The target is a DUF2442 domain-containing protein from Solirubrobacterales.

Target sequence: MNPSRTTITQVEPLAGHWLRLTFGDGAVHEVDLADLLQAGGVFGPIRDDRAVFEAVTLDREFGTIVWPGDVDLDPDVLRGDQAAASGAALRRRVVQAA

Starting minibinder sequence: PRYKVKISVDFSIGYLIVKLKNVSEEEAEEIVEEIESIESPEEVVKAVERIAEKYGVSVNKYDFDLEGAKEINKRIRVVPED

Backbone model:
């Protein structure tokens, strides 16, 4: 794990289930969580309720993003350094390279 | 070096979270290996509760019903202490 590269320092919810993420090395990616959120379970409210999706915040203690209920995602997966355990695809736009 | 460790387990009904501090590198590796190897909802709960007791922390449970749980999705985040 490389915390400076995958530590998330800013998150902005966008349209649909896209997020704009700033990483510790300055990179900015936009990632589409739609496929990942189809897993259901704890992600159901995040997928189905726009207000819940938009309530995403930064967890500076662990360098992740979190939703209400302390639900997080792996920043290595969000950066694209590691495949999602579920096999979900993450569409991505690199807005700013490191 | 010491680490903070967050273990999150998503069940079909509910989820549980534990946060550990002051975890040695060796123990962090052991926790990751143990939790990642468990596929039984009952066994992962037992393991998380044992780990929480060892570190003197509480397990946070949200809408949790072990009897209804059928699959688990685990996330473990390990970060260095500052």
């Amino acid at each position: 794990m490389n915390p400076s590269r995958t530590t998330i320092t800013q998150v902005e919810p966008l349209a649909g289930h896209w997020l704009r993420l700033t990483f510790g090395d300055g990179a900015v990616h936009e990632v589409d969580l739609a496929d990942l959120l189809q897993a259901g379970g704890v992600f159901g409210p995040i997928r189905d309720d726009r207000a819940v999706f938009e309530a995403v915040t930064l967890d500076r203690e662990f360098g992740t993003i979190v939703w209400p209920g302390d639900v997080d995602l792996d920043p290595d997966v969000l950066r694209g350094d590691q495949a999602a355990a579920s096999g979900a695809a993450l569409r991505r736009r690199v807005v700013q390279a490191a | 070096p010491r680490y903070k460790v967050k273990i999150s387990v998503d069940f079909s009904i509910g989820y549980l979270i534990v946060k550990l501090k002051n975890v040695s590198e060796e123990e962090a590796e052991e926790i990751v290996e143990e939790i990642e190897s468990i596929e039984s909802p009952e066994e992962v709960v037992k393991a998380v509760e044992r780990i929480a007791e060892k570190y003197g922390v509480s397990v946070n449970k949200y809408d949790f019903d072990l009897e209804g749980a059928k699959e688990i999705n685990k996330r473990i985040r390990v970060v260095p202490e500052d």

All structures and outcomes here are computed predictions about the binding interface, not measurements.

The first variant carries the binder mutations p.Lys19Arg, p.Lys21His and p.Arg75His. Lys19 lies against target Phe62 and forms a salt bridge with target Asp70, Lys21 grazes target Glu61, and Arg75 pairs with target Asp72. Predicted binding is about the same, so the starting design remains the baseline. Arg19 keeps the lysine's contacts, while the binder shifts and His75 meets target Leu73 and Asp74. New hydrogen bonds from binder Tyr15 to target Asp72 may offset the lost salt bridge.

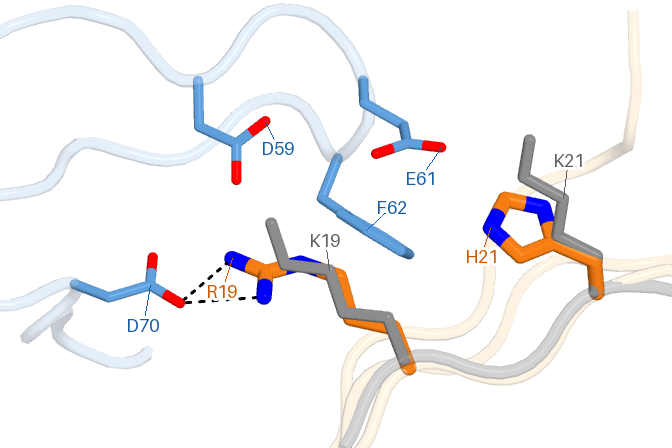
Binder mutations p.Lys19Arg and p.Lys21His, with old side chains in gray, new ones in orange, and target Asp59, Glu61, Phe62 and Asp70 in blue. Throughout, dashed lines are the polar contacts of just the one model drawn; only those that persist from model to model count as bonds in the text.

Next come p.Tyr15Phe, p.Asn73Leu and p.Arg77Trp. Tyr15 rests on target Val42, Gly69 and Val71, Asn73 has no steady partner, and Arg77 touches target Phe62 and Pro75, hydrogen bonding to the former's backbone. The variant is predicted to bind far worse. It has no reliable pose, so contacts cannot identify the cause.

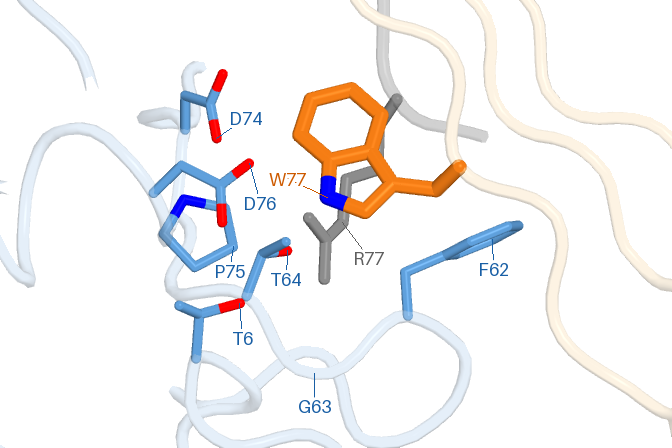
Mutation p.Arg77Trp near target Phe62, Asp74 and Pro75.

On its own, p.Tyr15Phe removes the hydroxyl from a residue that hydrogen bonds to the backbone of target Gly69. Predicted binding is essentially unchanged, and the baseline stays. Phe15 still covers target Val42 and Val71, suggesting that the ring matters more than the hydroxyl, and that the previous loss involves the other mutations.

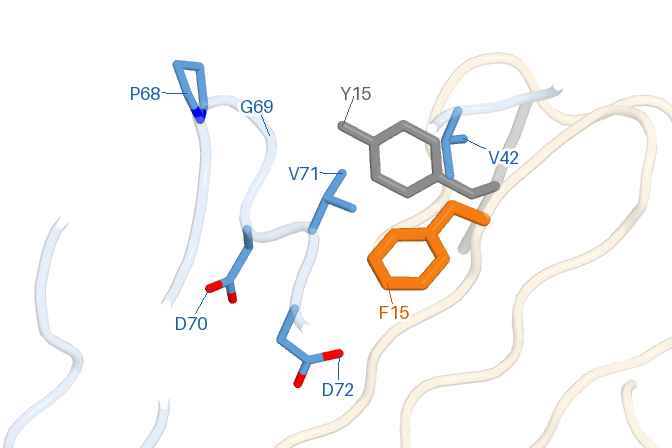
Mutation p.Tyr15Phe beside target Val42, Gly69 and Val71.

Another variant combines p.Lys4Glu, p.Lys6Arg and p.Arg77Asp. All three original residues touch target Phe62; Lys4 also contacts target Glu61, and Lys6 forms salt bridges with target Asp70 and Asp72. Much worse binding is predicted, with no dependable placement. Adding carboxylates opposite an acidic surface plausibly causes repulsion.

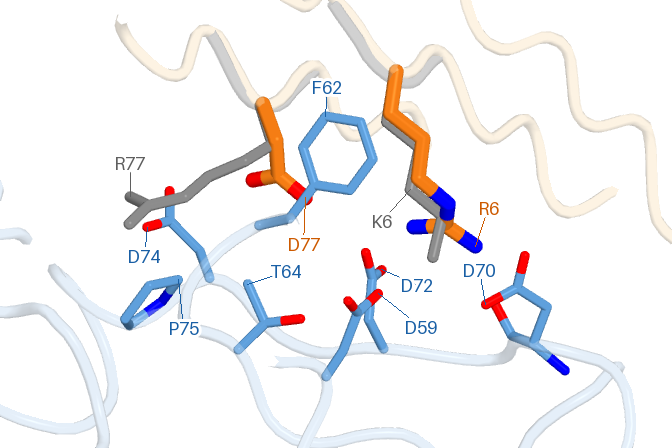
Mutations p.Lys6Arg and p.Arg77Asp, laid onto the baseline pose, with target Phe62, Asp70 and Asp72.

The mutations p.Lys6Arg, p.Ile17Met and p.Lys19Leu surround target Asp70, which Ile17 touches and both lysines pair with. This combination is predicted to bind worse. Its pose is uncertain, though leucine cannot supply the salt bridge that Lys19 makes.

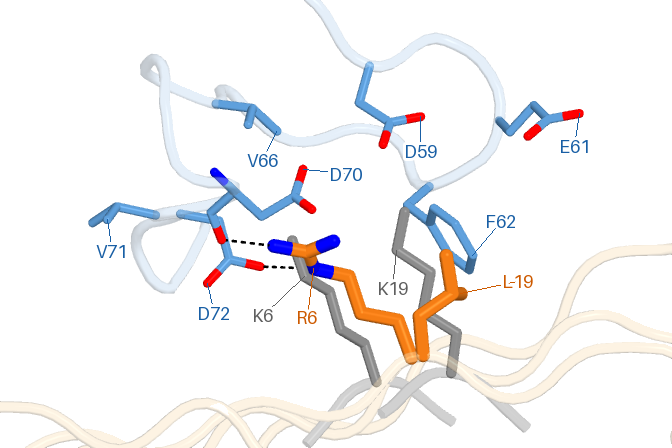
Mutations p.Lys6Arg and p.Lys19Leu near target Phe62, Asp70 and Asp72.

Taken alone, p.Ile17Met replaces the branched side chain against target Asp70 with a flexible one. The variant is predicted to bind better and becomes the baseline. Met17 keeps that contact, binder Ser8 gains a hydrogen bond to target Asp72, and binder Asp10 reaches target Phe43. Binder Tyr15 moves its hydrogen bond from the backbone of target Gly69 to that of Asp70. Methionine may help by letting its neighbors settle.

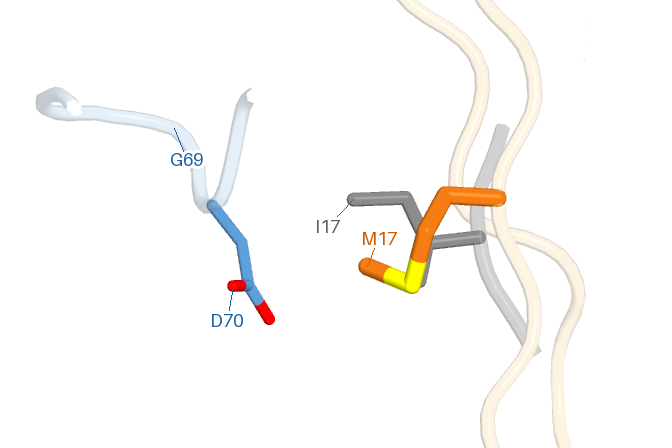
Mutation p.Ile17Met beside target Gly69 and Asp70.

With p.Asp10Ile, p.Gly14Tyr and p.Asn73Leu, the changes fall at the edge of the interface. Asp10 touches target Phe43, Gly14 has no steady contact, and Asn73 brushes target Ala85. The prediction is for far worse binding, without a trustworthy pose. Glycine permits unusual backbone angles, so replacing it might strain the binder's loop.

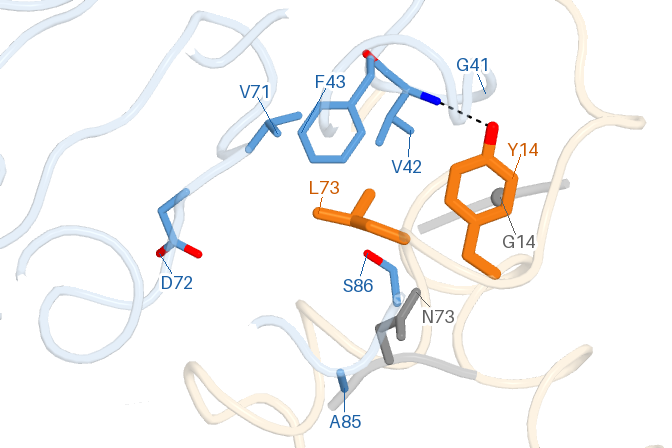
Mutations p.Gly14Tyr and p.Asn73Leu with target Val42, Phe43 and Ala85.

Now p.Lys19Arg appears alone, replacing a lysine that bridges target Asp59 and Asp70 and lies against target Phe62. It is predicted to bind worse. Arg19 adds a salt bridge to target Glu61, but binder Lys6 loses its hydrogen bond to the target Asp70 backbone, and binder Arg77 loses target Thr7 and Thr64. These losses may outweigh the local gain.

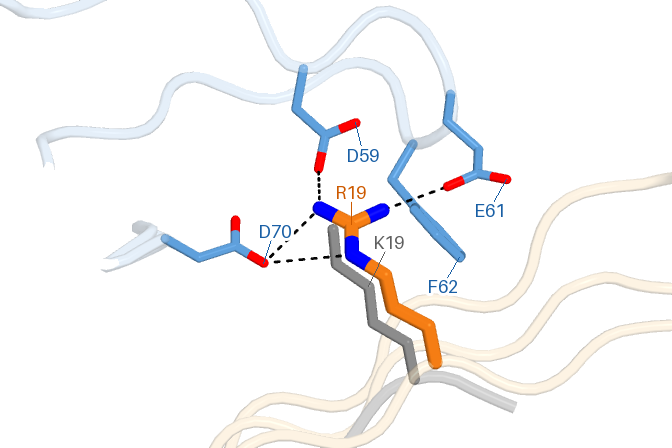
Mutation p.Lys19Arg among target Asp59, Glu61, Phe62 and Asp70.

The single mutation p.Lys6Tyr puts an aromatic ring where lysine pairs with target Asp70 and Asp72. Binding is predicted to be far worse, and no clear pose emerges. The acidic pair probably needs a positive partner, and a rigid ring may also fit poorly.

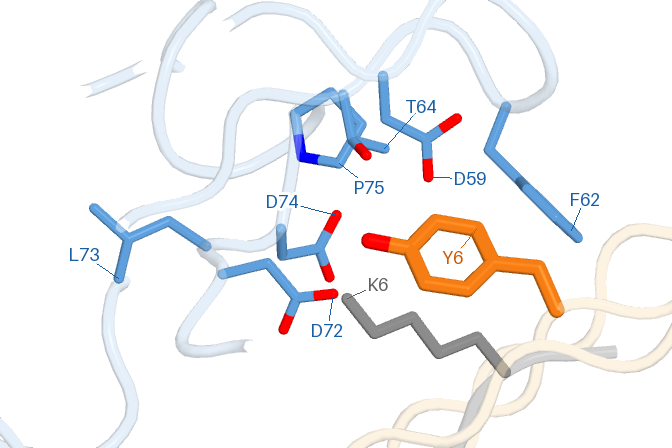
Mutation p.Lys6Tyr near target Asp59, Phe62 and Asp72.

In the next variant, p.Lys19Asn, p.Asn73Trp and p.Arg77Ile arrive together. Lys19 bridges target Asp59 and Asp70, Asn73 skims target Ala85, and Arg77 hydrogen bonds to target Thr7 and the Phe62 backbone. This design is predicted to bind much worse. It cannot be placed reliably, but removing two long, positive side chains is a plausible cause.

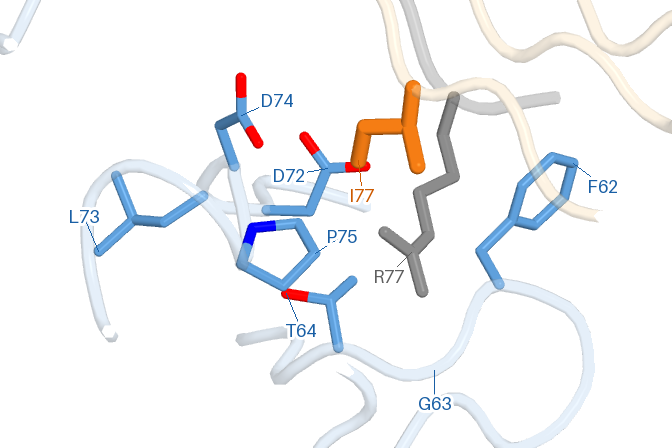
Mutation p.Arg77Ile with target Phe62, Thr64 and Pro75.

Along the binder's third strand lie p.Arg75Tyr, p.Arg77Asp and p.Val79Tyr. Arg75 pairs with target Asp72 and touches target Leu73 and Asp74, while Arg77 and Val79 rest on target Phe62. Predicted binding is far worse, with the pose unresolved. The strand's more negative charge likely suits this acidic surface poorly.

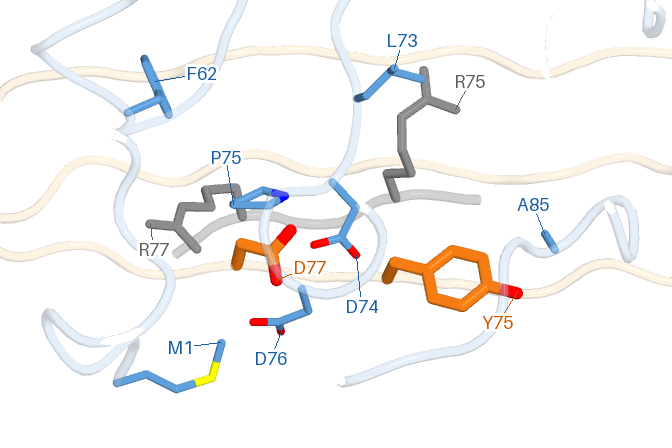
Mutations p.Arg77Asp and p.Arg75Tyr near target Phe62, Leu73 and Asp74.

The set p.Tyr15Lys, p.Tyr62Gln and p.Val79Leu alters hydrophobic contacts. Binder Tyr15 and Tyr62 both touch target Val42, and Val79 touches target Phe62. The variant is predicted to bind worse. Lys15 retains the hydrogen bond to the target Asp70 backbone, Gln62 meets target Gly69, and Leu79 stays on target Phe62. Neither tyrosine's replacement covers target Val42, which may contribute, as may the lost salt bridge between binder Lys19 and target Asp70.

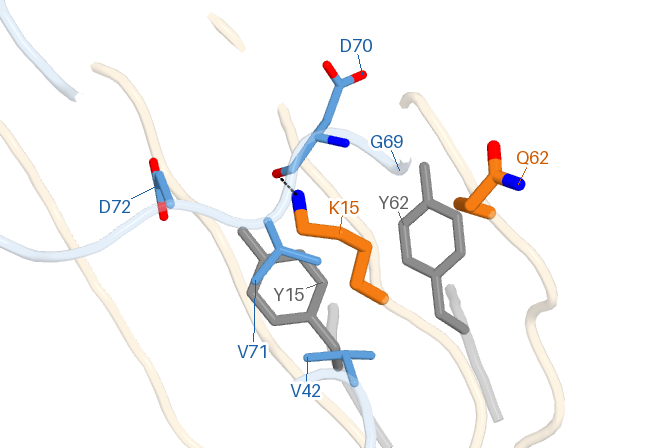
Mutations p.Tyr15Lys and p.Tyr62Gln beside target Val42, Gly69 and Val71.

Next are p.Val5Gly, p.Ser8Arg and p.Val79Tyr. Val5 grazes target Phe62, Val79 rests on it, and Ser8 hydrogen bonds to target Asp72. Far worse binding is predicted, and the placement is unreliable. Glycine could loosen the first strand, or the larger side chains could crowd the interface.

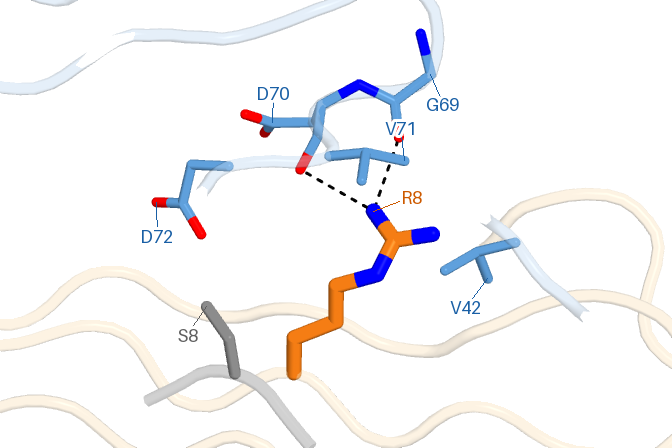
Mutation p.Ser8Arg near target Asp70, Val71 and Asp72.

Another variant joins p.Lys4Ser, p.Tyr15Phe and p.Arg77His. Lys4 pairs with target Glu61, Tyr15 covers target Val42 and Val71, and Arg77 lies across target Phe62, Thr64 and Pro75. It is predicted to bind much worse and lacks a convincing pose. Since p.Tyr15Phe alone is tolerated in the starting design, suspicion falls on the loss of the two basic residues.

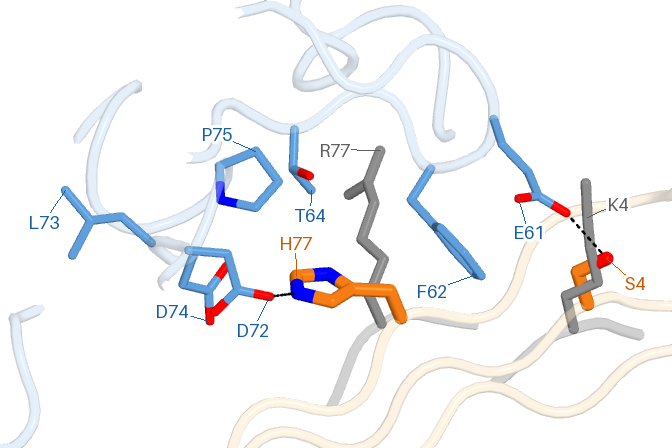
Mutations p.Arg77His and p.Lys4Ser with target Glu61, Phe62 and Pro75.

The mutations p.Lys4Ile, p.Lys21Glu and p.Val79Leu face one target loop, where Lys4 pairs with target Glu61, Lys21 brushes it, and Val79 touches target Phe62. Together they are predicted to make binding far worse. The binder shifts, leaving Ile4 in faint contact and Glu21 without a partner, although Leu79 reaches target Glu61 and Phe62. Reduced positive charge near the target glutamate is a likely factor.

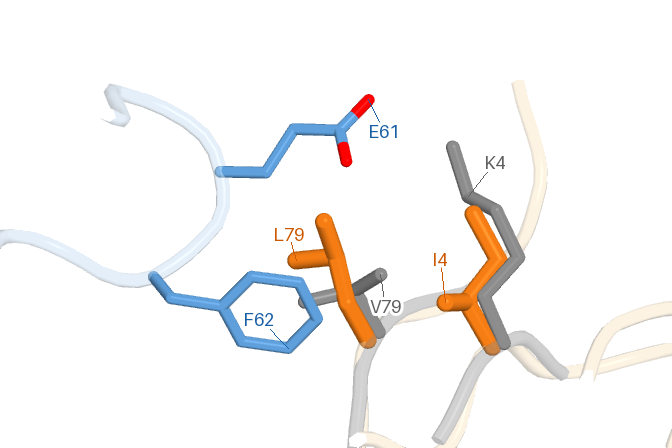
Mutations p.Lys4Ile and p.Val79Leu at target Glu61 and Phe62, with the old binder laid onto the new pose.

Then come p.Met17Pro, p.Lys19Arg and p.Ser58Lys. Met17 touches target Asp70, Lys19 bridges target Asp59 and Asp70, and Ser58 has no steady partner. Better binding is predicted, and all three enter the baseline. Pro17 stays against target Asp70, Arg19 adds target Glu61 to its salt bridges, and Lys58 makes no lasting contact. Because p.Lys19Arg alone is unfavorable, the gain seems to depend on its companions, perhaps through proline's backbone constraint or the extra positive charge.

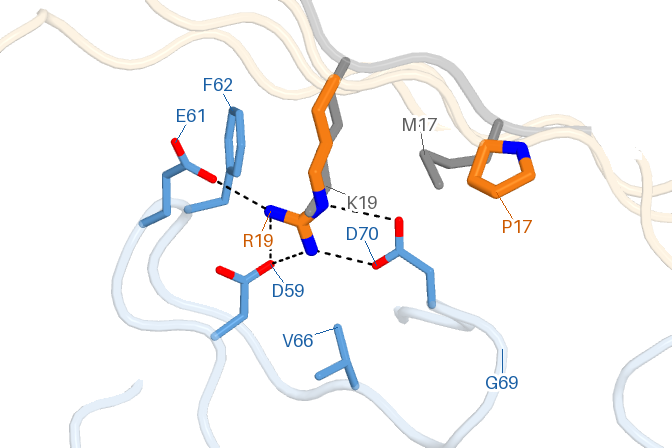
Mutations p.Lys19Arg and p.Met17Pro among target Asp59, Glu61, Phe62 and Asp70.

The mutations p.Ile13Tyr, p.Ala69Glu and p.Asp82Asn change loop residues with no steady target contact. This variant is predicted to bind better and becomes the baseline. The new residues also lack stable partners, so contacts do not explain the gain.

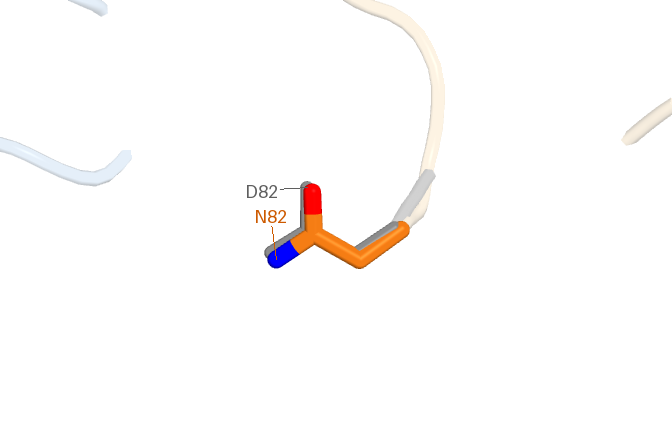
Mutation p.Asp82Asn, with no target residue close enough to be drawn.

A further variant carries p.Lys6Gly, p.Tyr62Arg and p.Val79Leu. Lys6 pairs with target Asp70 and Asp72, binder Tyr62 hydrogen bonds to the target Gly69 backbone, and Val79 touches target Phe62. Predicted binding is much worse. In a shifted pose, Gly6 only grazes target Phe62, Arg62 has no steady partner, and Leu79 moves to target Pro3. Losing the lysine's salt bridges probably contributes, consistent with p.Lys6Tyr.

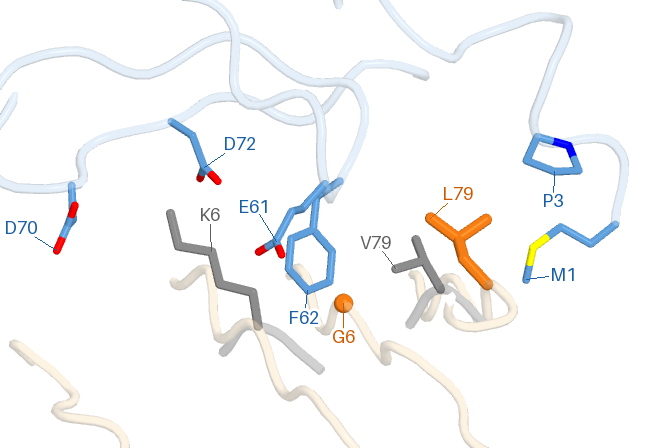
Mutations p.Lys6Gly and p.Val79Leu with target Pro3, Phe62, Asp70 and Asp72.

By itself, p.Arg75Gln replaces an arginine that touches target Leu73 and holds target Asp72 through a salt bridge and a backbone hydrogen bond. The variant is predicted to bind far worse. Gln75 merely brushes target Asp72 and Asp74, suggesting that it lacks the needed reach and charge. The earlier variant with histidine here may escape this cost through its shifted pose and compensating hydrogen bonds.

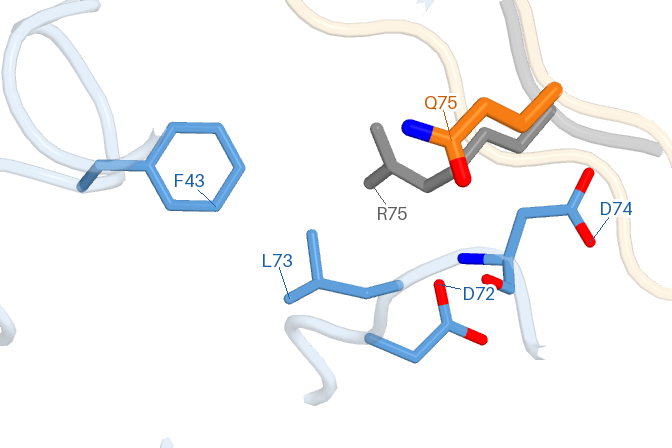
Mutation p.Arg75Gln beside target Asp72, Leu73 and Asp74.

The best design carries p.Ile13Tyr, p.Ile17Pro (by way of methionine), p.Lys19Arg, p.Ser58Lys, p.Ala69Glu and p.Asp82Asn. It is predicted to bind far better than the start, with a confidently modelled interface.

Final sequence: PRYKVKISVDFSYGYLPVRLKNVSEEEAEEIVEEIESIESPEEVVKAVERIAEKYGVKVNKYDFDLEGEKEINKRIRVVPEN

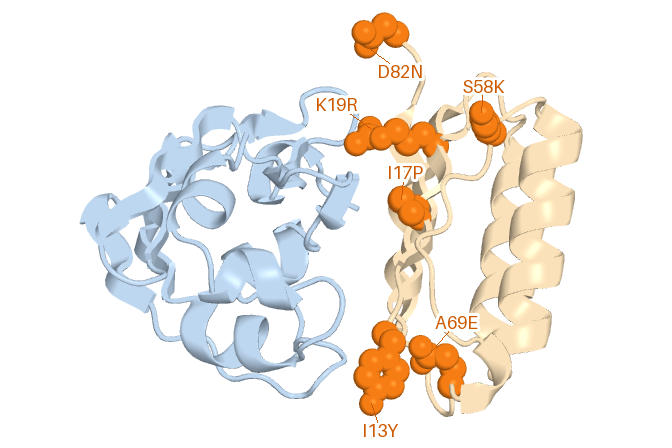
The final complex, with the target in pale blue, the binder in pale orange, and side chains that differ from the start as orange spheres.

Against this target, the predictions favor strands bearing long, positive side chains that meet its acidic residues and surround its Phe62. Binder Lys6, facing target Asp70 and Asp72, and binder Arg75, facing target Asp72, have the clearest support from single mutations. Binder Lys4 and Arg77 also appear worth keeping, though they change only in combinations. Position 19 suits a basic residue, with the choice of lysine or arginine depending on the surrounding sequence.

Around these charges, the predictions favor an aromatic ring at binder position 15 over target Val42 and Val71, and methionine at 17, or proline together with Arg19 and Lys58. Binder Ser8, Tyr62 and Val79 supply supporting contacts whose separate value is untested. The changes to avoid are stripping positive charge from the binding face, adding acidic residues to it, and putting tyrosine or glycine in place of binder Lys6.